# Mutating a minibinder against a Clostridium botulinum glycosyltransferase

The target is a glycosyltransferase from Clostridium botulinum.

Target sequence: MIYWKLRKKGFNIAYVGYINFKKGPMLLLHAFKKIFDTDNRYKLHIAGTFDEDRYRLYFNQMIKELGLEKNIIFYGWQKDINKWLEDKNYLVCTSVLESQGLGIMEAMSKGIRPLIHNFVGAKEVYPEKYVWSSLDDIINIYK

Starting binder: MLFPELTEEEAKKYVEDYVKKHGSYDAFVDFLIKNMDKFSNETLGTLTRFMLEGARAGKINRSILDKFARKLLEKLD

The two are predicted to dock like this:
């Protein structure tokens, strides 16, 4: 009998972590914009904070310019991230440099579908079907 | 055969006891690889979180972590 199972597909995309230059904040916005344009029911849930005010201002400006204000929800720092992830279907990673991807592994162990940017070394660890290089690629992964 | 649901405290103790008995976090990672489908999502997730404390402490070989990730992805298909 198998307990562990993949969560159902849905419309709730999680991002966990700081919003800073290393995490590809503009890549995150444009990746989500691409997904949102396929179906406006998708939501991006952000658990984390900005570590620089300049990125906060620019990130918020671009959310408005892209028309995503109603579909991007900021939660701030989440004390119990495991509970927060219980109703999420996907976890998006937009980092350009990762050493091990431990947060991705934790999410996958809970059945969450990973959307992994092709950071340096990503394809040595993760099968190509879960790794995206272009914005067009990401549409094919989450289907 | 199926493992029971574990609370957070029980999962933490399970990992600690297993590592103590078998001498390494690597042994526990191998145990999870072999038994993934015998846990609920919640319990596997909690066990993985406590196992990853060993990874953050540098106590787990990169190659077996990569194997763990690949095994999870096989189950996602």
């Amino acid at each position: 009998m198998i307990y562990w199972k993949l969560r159902k597909k849905g419309f709730n995309i999680a991002y966990v972590g700081y919003i800073n230059f290393k995490k590809g904040p503009m890549l995150l916005l444009h990746a989500f914009k691409k997904i949102f344009d396929t179906d406006n029911r998708y939501k991006l849930h952000i658990a984390g904070t900005f570590d620089e005010d300049r990125y906060r201002l620019y990130f918020n400006q671009m959310i408005k310019e892209l028309g995503l204000e109603k579909n991007i929800i900021f939660y701030g720092w989440q004390k119990d991230i495991n509970k927060w992830l219980e109703d999420k279907n996907y976890l998006v990673c937009t980092s350009v440099l990762e050493s091990q991807g431990l947060g991705i592994m934790e999410a996958m162990s809970k059945g969450i579908r990973p959307l992994i940017h092709n950071f340096v070394g990503a394809k040595e660890v993760y099968p190509e079907k879960y790794v995206w290089s272009s914005l067009d690629d990401i549409i094919n992964i989450y289907k | 055969m199926l493992f029971p649901e574990l609370t957070e405290e029980e999962a933490k103790k399970y990992v600690e006891d297993y590592v103590k008995k078998h001498g390494s976090y690597d042994a526990f990672v191998d145990f999870l690889i072999k038994n993934m489908d015998k846990f609920s999502n919640e319990t596997l997730g909690t066990l993985t979180r406590f196992m990853l404390e060993g990874a953050r402490a540098g106590k787990i070989n990169r190659s077996i972590l990569d194997k763990f990730a690949r095994k999870l992805l096989e189950k996602l298909d």

All structures and outcomes here are computed, with effects judged by comparing predicted interfaces rather than by measurement.

## The end of helix 4 and the edge of helix 3

Round 1. What does Leu76→Phe do at the end of the binder's helix 4?

Prediction: The modelled interaction gets much stronger, and this variant becomes the working design. Leucine rests against target Leu6, Pro114 and Tyr130. Phenylalanine keeps these partners and also reaches Trp4, Met108, Gly111, Ile112 and Arg113, suggesting that the ring better fills a largely nonpolar pocket.

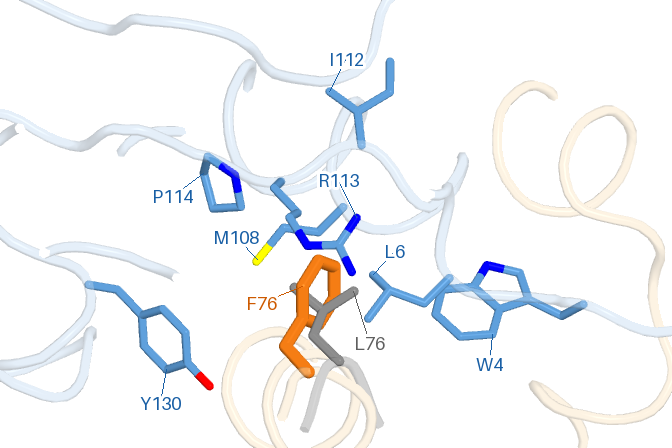
Leu76→Phe, with the old side chain gray, the new one orange and target residues, including Trp4, Met108 and Tyr130, blue. Only one of the repeated predictions is pictured each time, with dashes for its possible hydrogen bonds; only those that persist from model to model count as bonds in the text.

Round 2. What about Thr46→Leu in helix 3?

Prediction: Predicted binding is reduced, so Thr46 stays. Threonine grazes target Asn82, whereas leucine finds no lasting partner. A small polar side chain may suit this edge better.

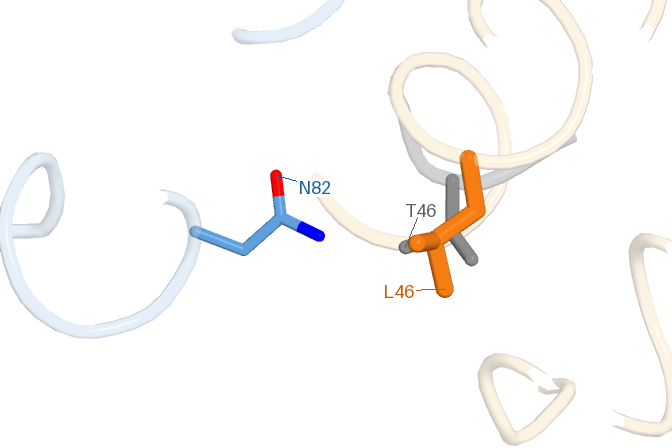
Thr46→Leu beside target Asn82.

## The N-terminal loop and the surroundings of target Trp4

Round 3. How does the binder fare with Met1→Glu and Leu44→Asn?

Prediction: It is predicted to bind far more weakly, and neither mutation is kept. Binder position 1 loses its backbone hydrogen bond to target Tyr3. In helix 3, Asn44 still meets target Trp4 but trades packing against Ser109 for a backbone hydrogen bond. Losing nonpolar cover is a plausible cost, though either mutation could be responsible.

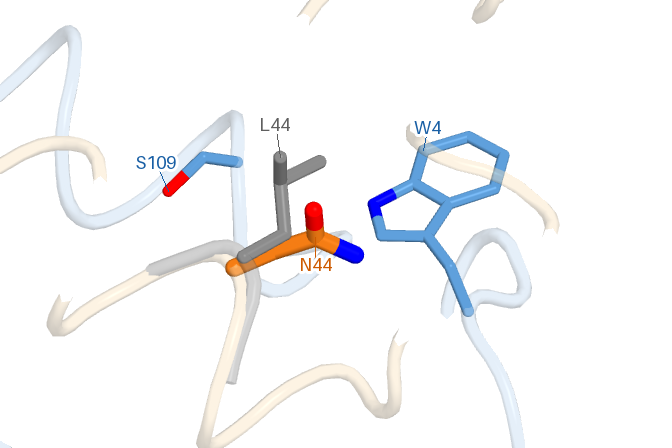
Leu44→Asn with target Trp4 and Ser109.

Round 4. What follows from Pro4→Val with Glu42→Trp?

Prediction: Modelled binding falls sharply, and the pair is dropped. Pro4 only brushes target Met1, and Glu42 lies near the like charge of target Glu86. Tryptophan removes that possible repulsion, but neither new residue makes steady contact. Binder Phe39 and Asn41 lose hydrogen bonds to the backbone of target Trp4 and Lys110, respectively, which may outweigh any relief.

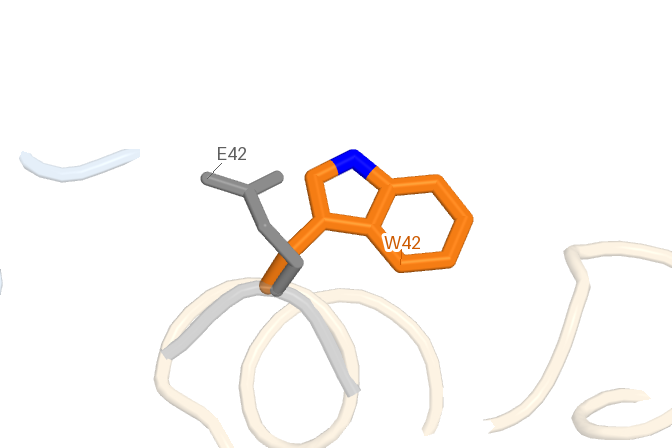
Glu42→Trp, with the old binder laid onto the new pose and no target residue near enough to draw.

Round 5. What happens with Lys38→Asn and Phe76→His?

Prediction: The modelled interaction gets much weaker, leaving the working design as it is. Position 38, in helix 2, merely shifts a faint contact from target Tyr3 to Trp4. His76 hydrogen-bonds to the backbone of target Met108 but gives up partners including Leu6, Pro114 and Tyr130. The smaller, more polar ring probably fits the pocket poorly, although it is not tested alone.

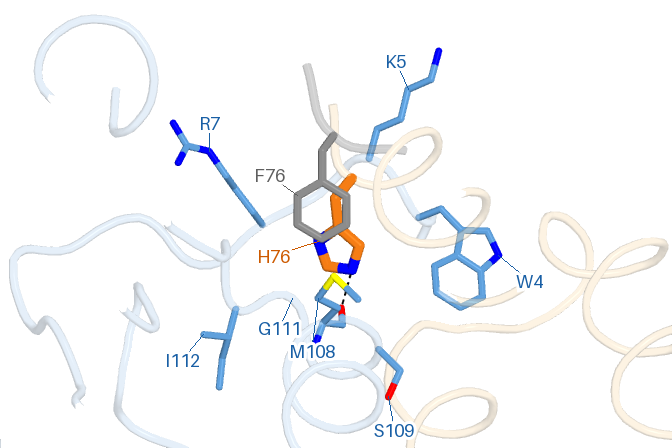
Phe76→His near target Trp4, Met108 and Gly111.

Round 6. What is the effect of Leu2→Asn in the binder's N-terminal loop?

Prediction: Expected binding weakens, so leucine is retained. Leu2 lies across target Met1, Ile2 and Tyr3, while asparagine reaches only Tyr3. Its new hydrogen bond there apparently does not repay the lost hydrophobic packing.

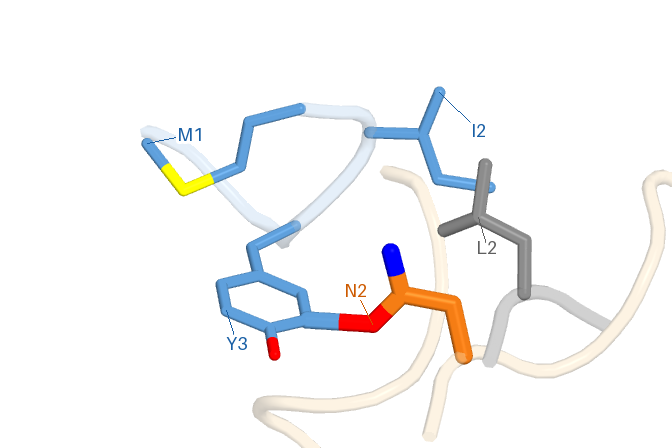
Leu2→Asn with target Met1, Ile2 and Tyr3.

Round 7. How do Phe39→Ile and Phe76→Leu act together?

Prediction: Predicted binding is greatly reduced, and both are set aside. Loop position 39 keeps its backbone hydrogen bond with target Trp4, which needs no particular side chain. Leu76 touches only target Leu6 and Tyr130. An underfilled pocket would agree with round 1, though Ile39 may contribute.

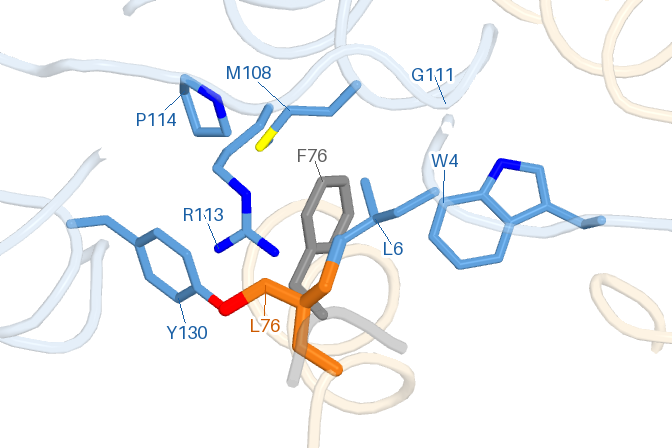
Phe76→Leu among target Trp4, Leu6, Met108 and Tyr130.

## The faces of helices 3 and 4

Round 8. What does Arg70→Lys do in helix 4?

Prediction: The variant is predicted to bind much more weakly, so Arg70 stays. Arginine hydrogen-bonds to the backbone of target Glu124, and with lysine the binder cannot be placed reliably. Positive charge alone seems insufficient, but the contacts do not establish why.

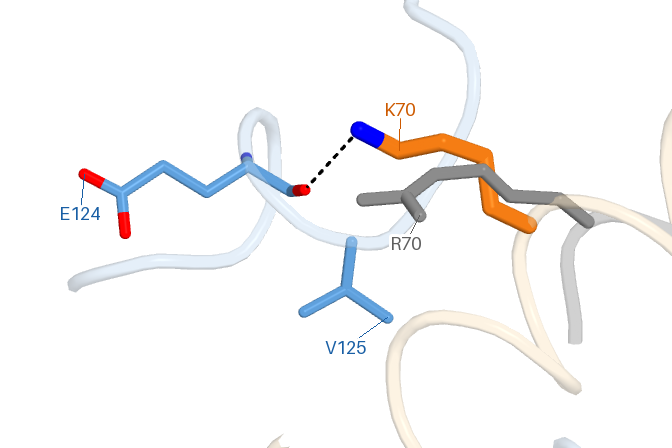
Arg70→Lys with target Glu124 and Val125.

Round 9. What if Leu2→Pro accompanies Phe76→Leu?

Prediction: The modelled interaction gets weaker, and neither is adopted. Pro2 keeps target Met1 and Tyr3 but loses Ile2, while Leu76 retreats to target Leu6, Pro114 and Tyr130. Both sites give up nonpolar contact, though their separate effects are unclear.

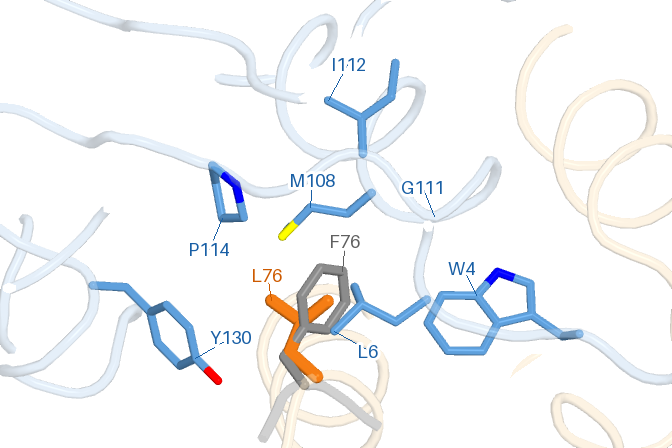
Phe76→Leu with target Leu6, Met108, Pro114 and Tyr130.

Round 10. What comes of Glu8→Tyr and Arg49→Leu?

Prediction: Computed binding drops steeply, and the working design stands. Glu8, in helix 1, hydrogen-bonds to target Asn82 despite the nearby negative charge of Asp80. Arg49, in helix 3, lies against target Glu106. The variant has no dependable binding position. This polar patch may disfavor more hydrophobic residues, but the mutations cannot be judged separately.

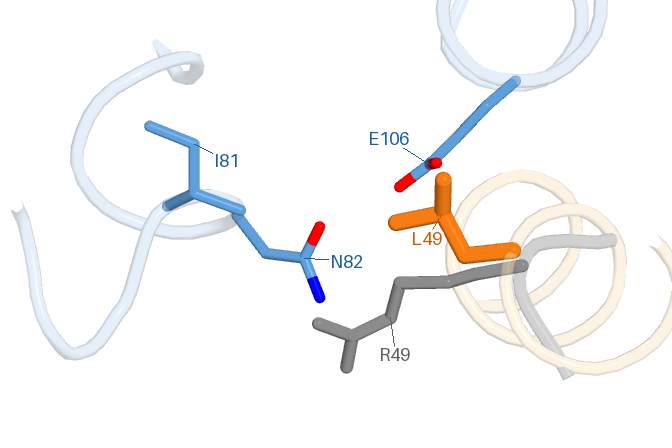
Arg49→Leu laid onto the earlier pose, with target Ile81, Asn82 and Glu106.

Round 11. How does Arg56→Leu in helix 3 affect the design?

Prediction: Predicted binding is much reduced, so arginine remains. Arg56 leans on target Leu102. Leucine might seem a natural partner for that residue, yet no trustworthy complex emerges, hinting that arginine's length or charge matters.

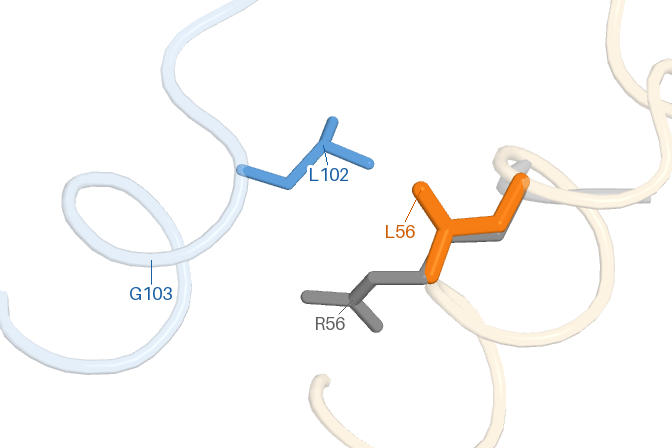
Arg56→Leu laid onto the earlier pose, with target Leu102 and Gly103.

Round 12. And Leu2→Val together with Leu44→Asp?

Prediction: The modelled interaction is far weaker, and both are discarded. Leu2 covers target Met1, Ile2 and Tyr3, and Leu44 covers target Trp4 and Ser109. The variant's placement is too uncertain to show new contacts. Burying aspartate's charge beside tryptophan is probably costly, and the shorter valine may add to the loss.

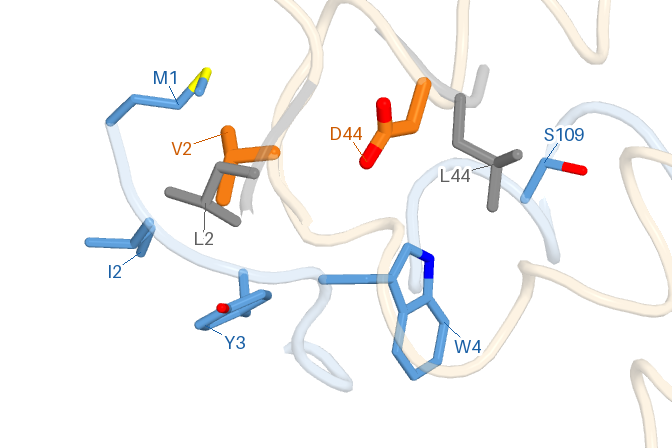
Leu44→Asp and Leu2→Val laid onto the earlier pose, with target Met1 through Trp4 and Ser109.

Round 13. What does adding a hydroxyl through Phe76→Tyr do?

Prediction: The binder is expected to hold much more weakly, so Phe76 is kept. Tyrosine preserves most pocket contacts and adds hydrogen bonds to the backbone of target Met108 and Ile112, while binder Arg56 loses touch with target Leu102. These contacts hardly explain so large a drop. Burying the hydroxyl may cost more than its bonds return.

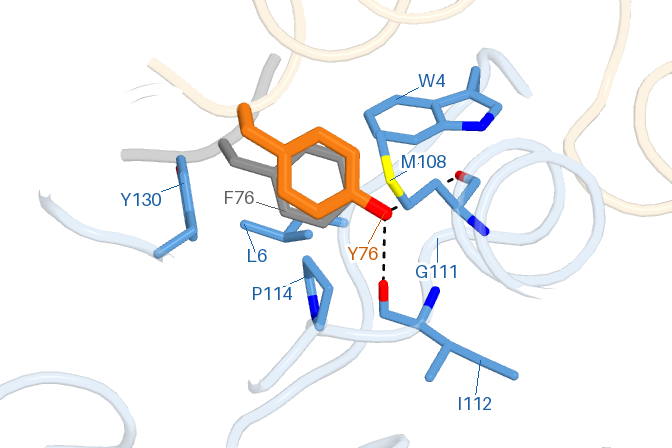
Phe76→Tyr among target Trp4, Met108, Ile112 and Tyr130.

Round 14. What is the result of Arg56→Val?

Prediction: Modelled binding weakens greatly, and Arg56 stays. Where arginine meets target Leu102, valine leaves no reliable arrangement to inspect. As with leucine, a shorter, uncharged side chain appears inadequate, and valine also tends to suit helices poorly.

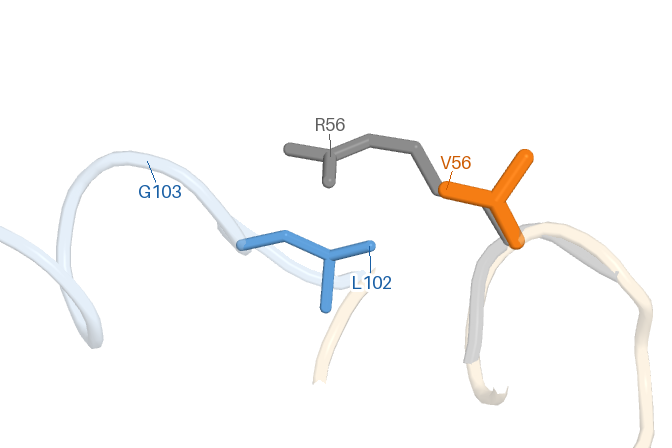
Arg56→Val laid onto the earlier pose, with target Leu102 and Gly103.

## The patches around target Tyr126 and Glu106

Round 15. What do Ala69→Arg and Leu73→Val do in helix 4?

Prediction: Predicted binding is improved, and both enter the working design. Ala69 touches only target Met105, while arginine also extends to Val125 and Tyr126 and hydrogen-bonds to the Val125 backbone. Val73 keeps target Tyr126 and Pro127 but releases Met108 and Tyr130. Valine may make room for arginine, though neither can be credited alone. Binder Arg70 loses its hydrogen bond to target Glu124, so that bond seems an incomplete explanation for round 8.

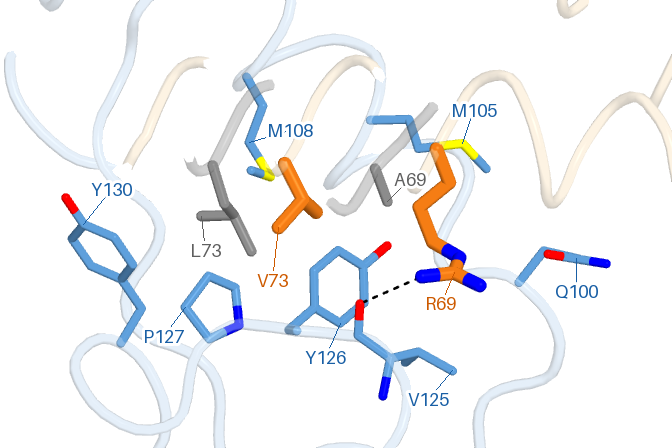
Ala69→Arg and Leu73→Val with target Met105, Val125, Tyr126 and Pro127.

Round 16. How does the design respond to Glu5→Arg and Arg49→His?

Prediction: It is predicted to bind more tightly, and both are carried forward. Loop position 5 has no stable target contact before or after. His49 keeps arginine's packing against target Asn82 and Glu106 and adds a hydrogen bond to Glu106. Binder Glu8 gains a hydrogen bond to target Asn82, and Arg69 switches its bond from the backbone of target Val125 to that of Gln100. Histidine offers the more direct explanation, but the charge reversal at position 5 could also count.

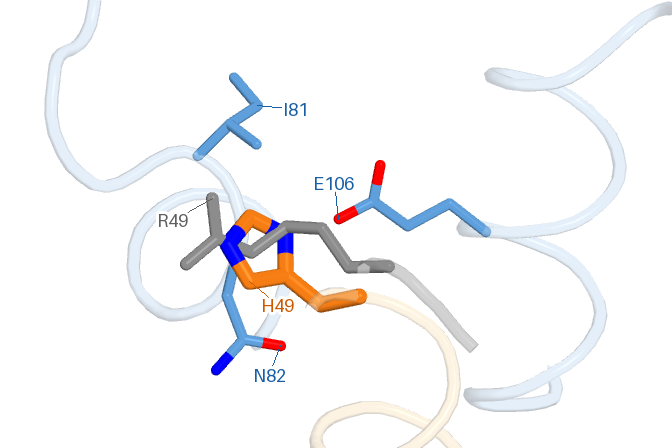
Arg49→His with target Ile81, Asn82 and Glu106.

## The whole interface

The best design overall is the one from round 16, predicted to bind far more tightly than the start. It carries Glu5→Arg, Arg49→His, Ala69→Arg, Leu73→Val and Leu76→Phe.

Final binder: MLFPRLTEEEAKKYVEDYVKKHGSYDAFVDFLIKNMDKFSNETLGTLTHFMLEGARAGKINRSILDKFRRKLVEKFD

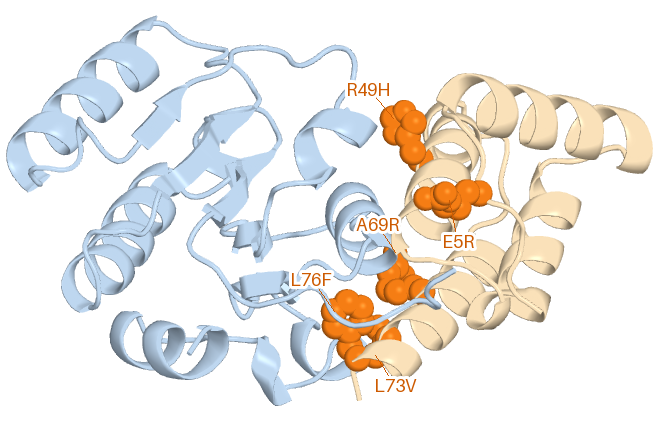
The final complex, with the target pale blue, the binder pale orange and side chains that differ from the start as orange spheres.

What does this target want from a binder?

Most clearly, the predictions favor a nonpolar aromatic ring, phenylalanine, at binder position 76, in the pocket lined by target Trp4, Leu6, Met108, Pro114 and Tyr130. They also favor leucine at position 2 against the target's N-terminus and, on evidence from paired mutations, at position 44 beside target Trp4. Binder Leu52, Leu65, Phe68 and Leu72 add hydrophobic packing along target Leu102 to Ser109, though these positions are untested.

Around this core, the predictions favor polar side chains: Thr46 by target Asn82, His49 by target Glu106 (tested with Arg5), and Arg69 reaching the target backbone (tested with Val73). Arginine is also preferred at position 70 and at position 56, where it forms a salt bridge with target Glu106 in the final model.

The predictions argue against smaller or more polar residues at the hydrophobic anchors, and against aliphatic replacements at positions 46 and 56. An added hydrogen bond is no guarantee of better predicted binding, as Asn2 and Tyr76 show.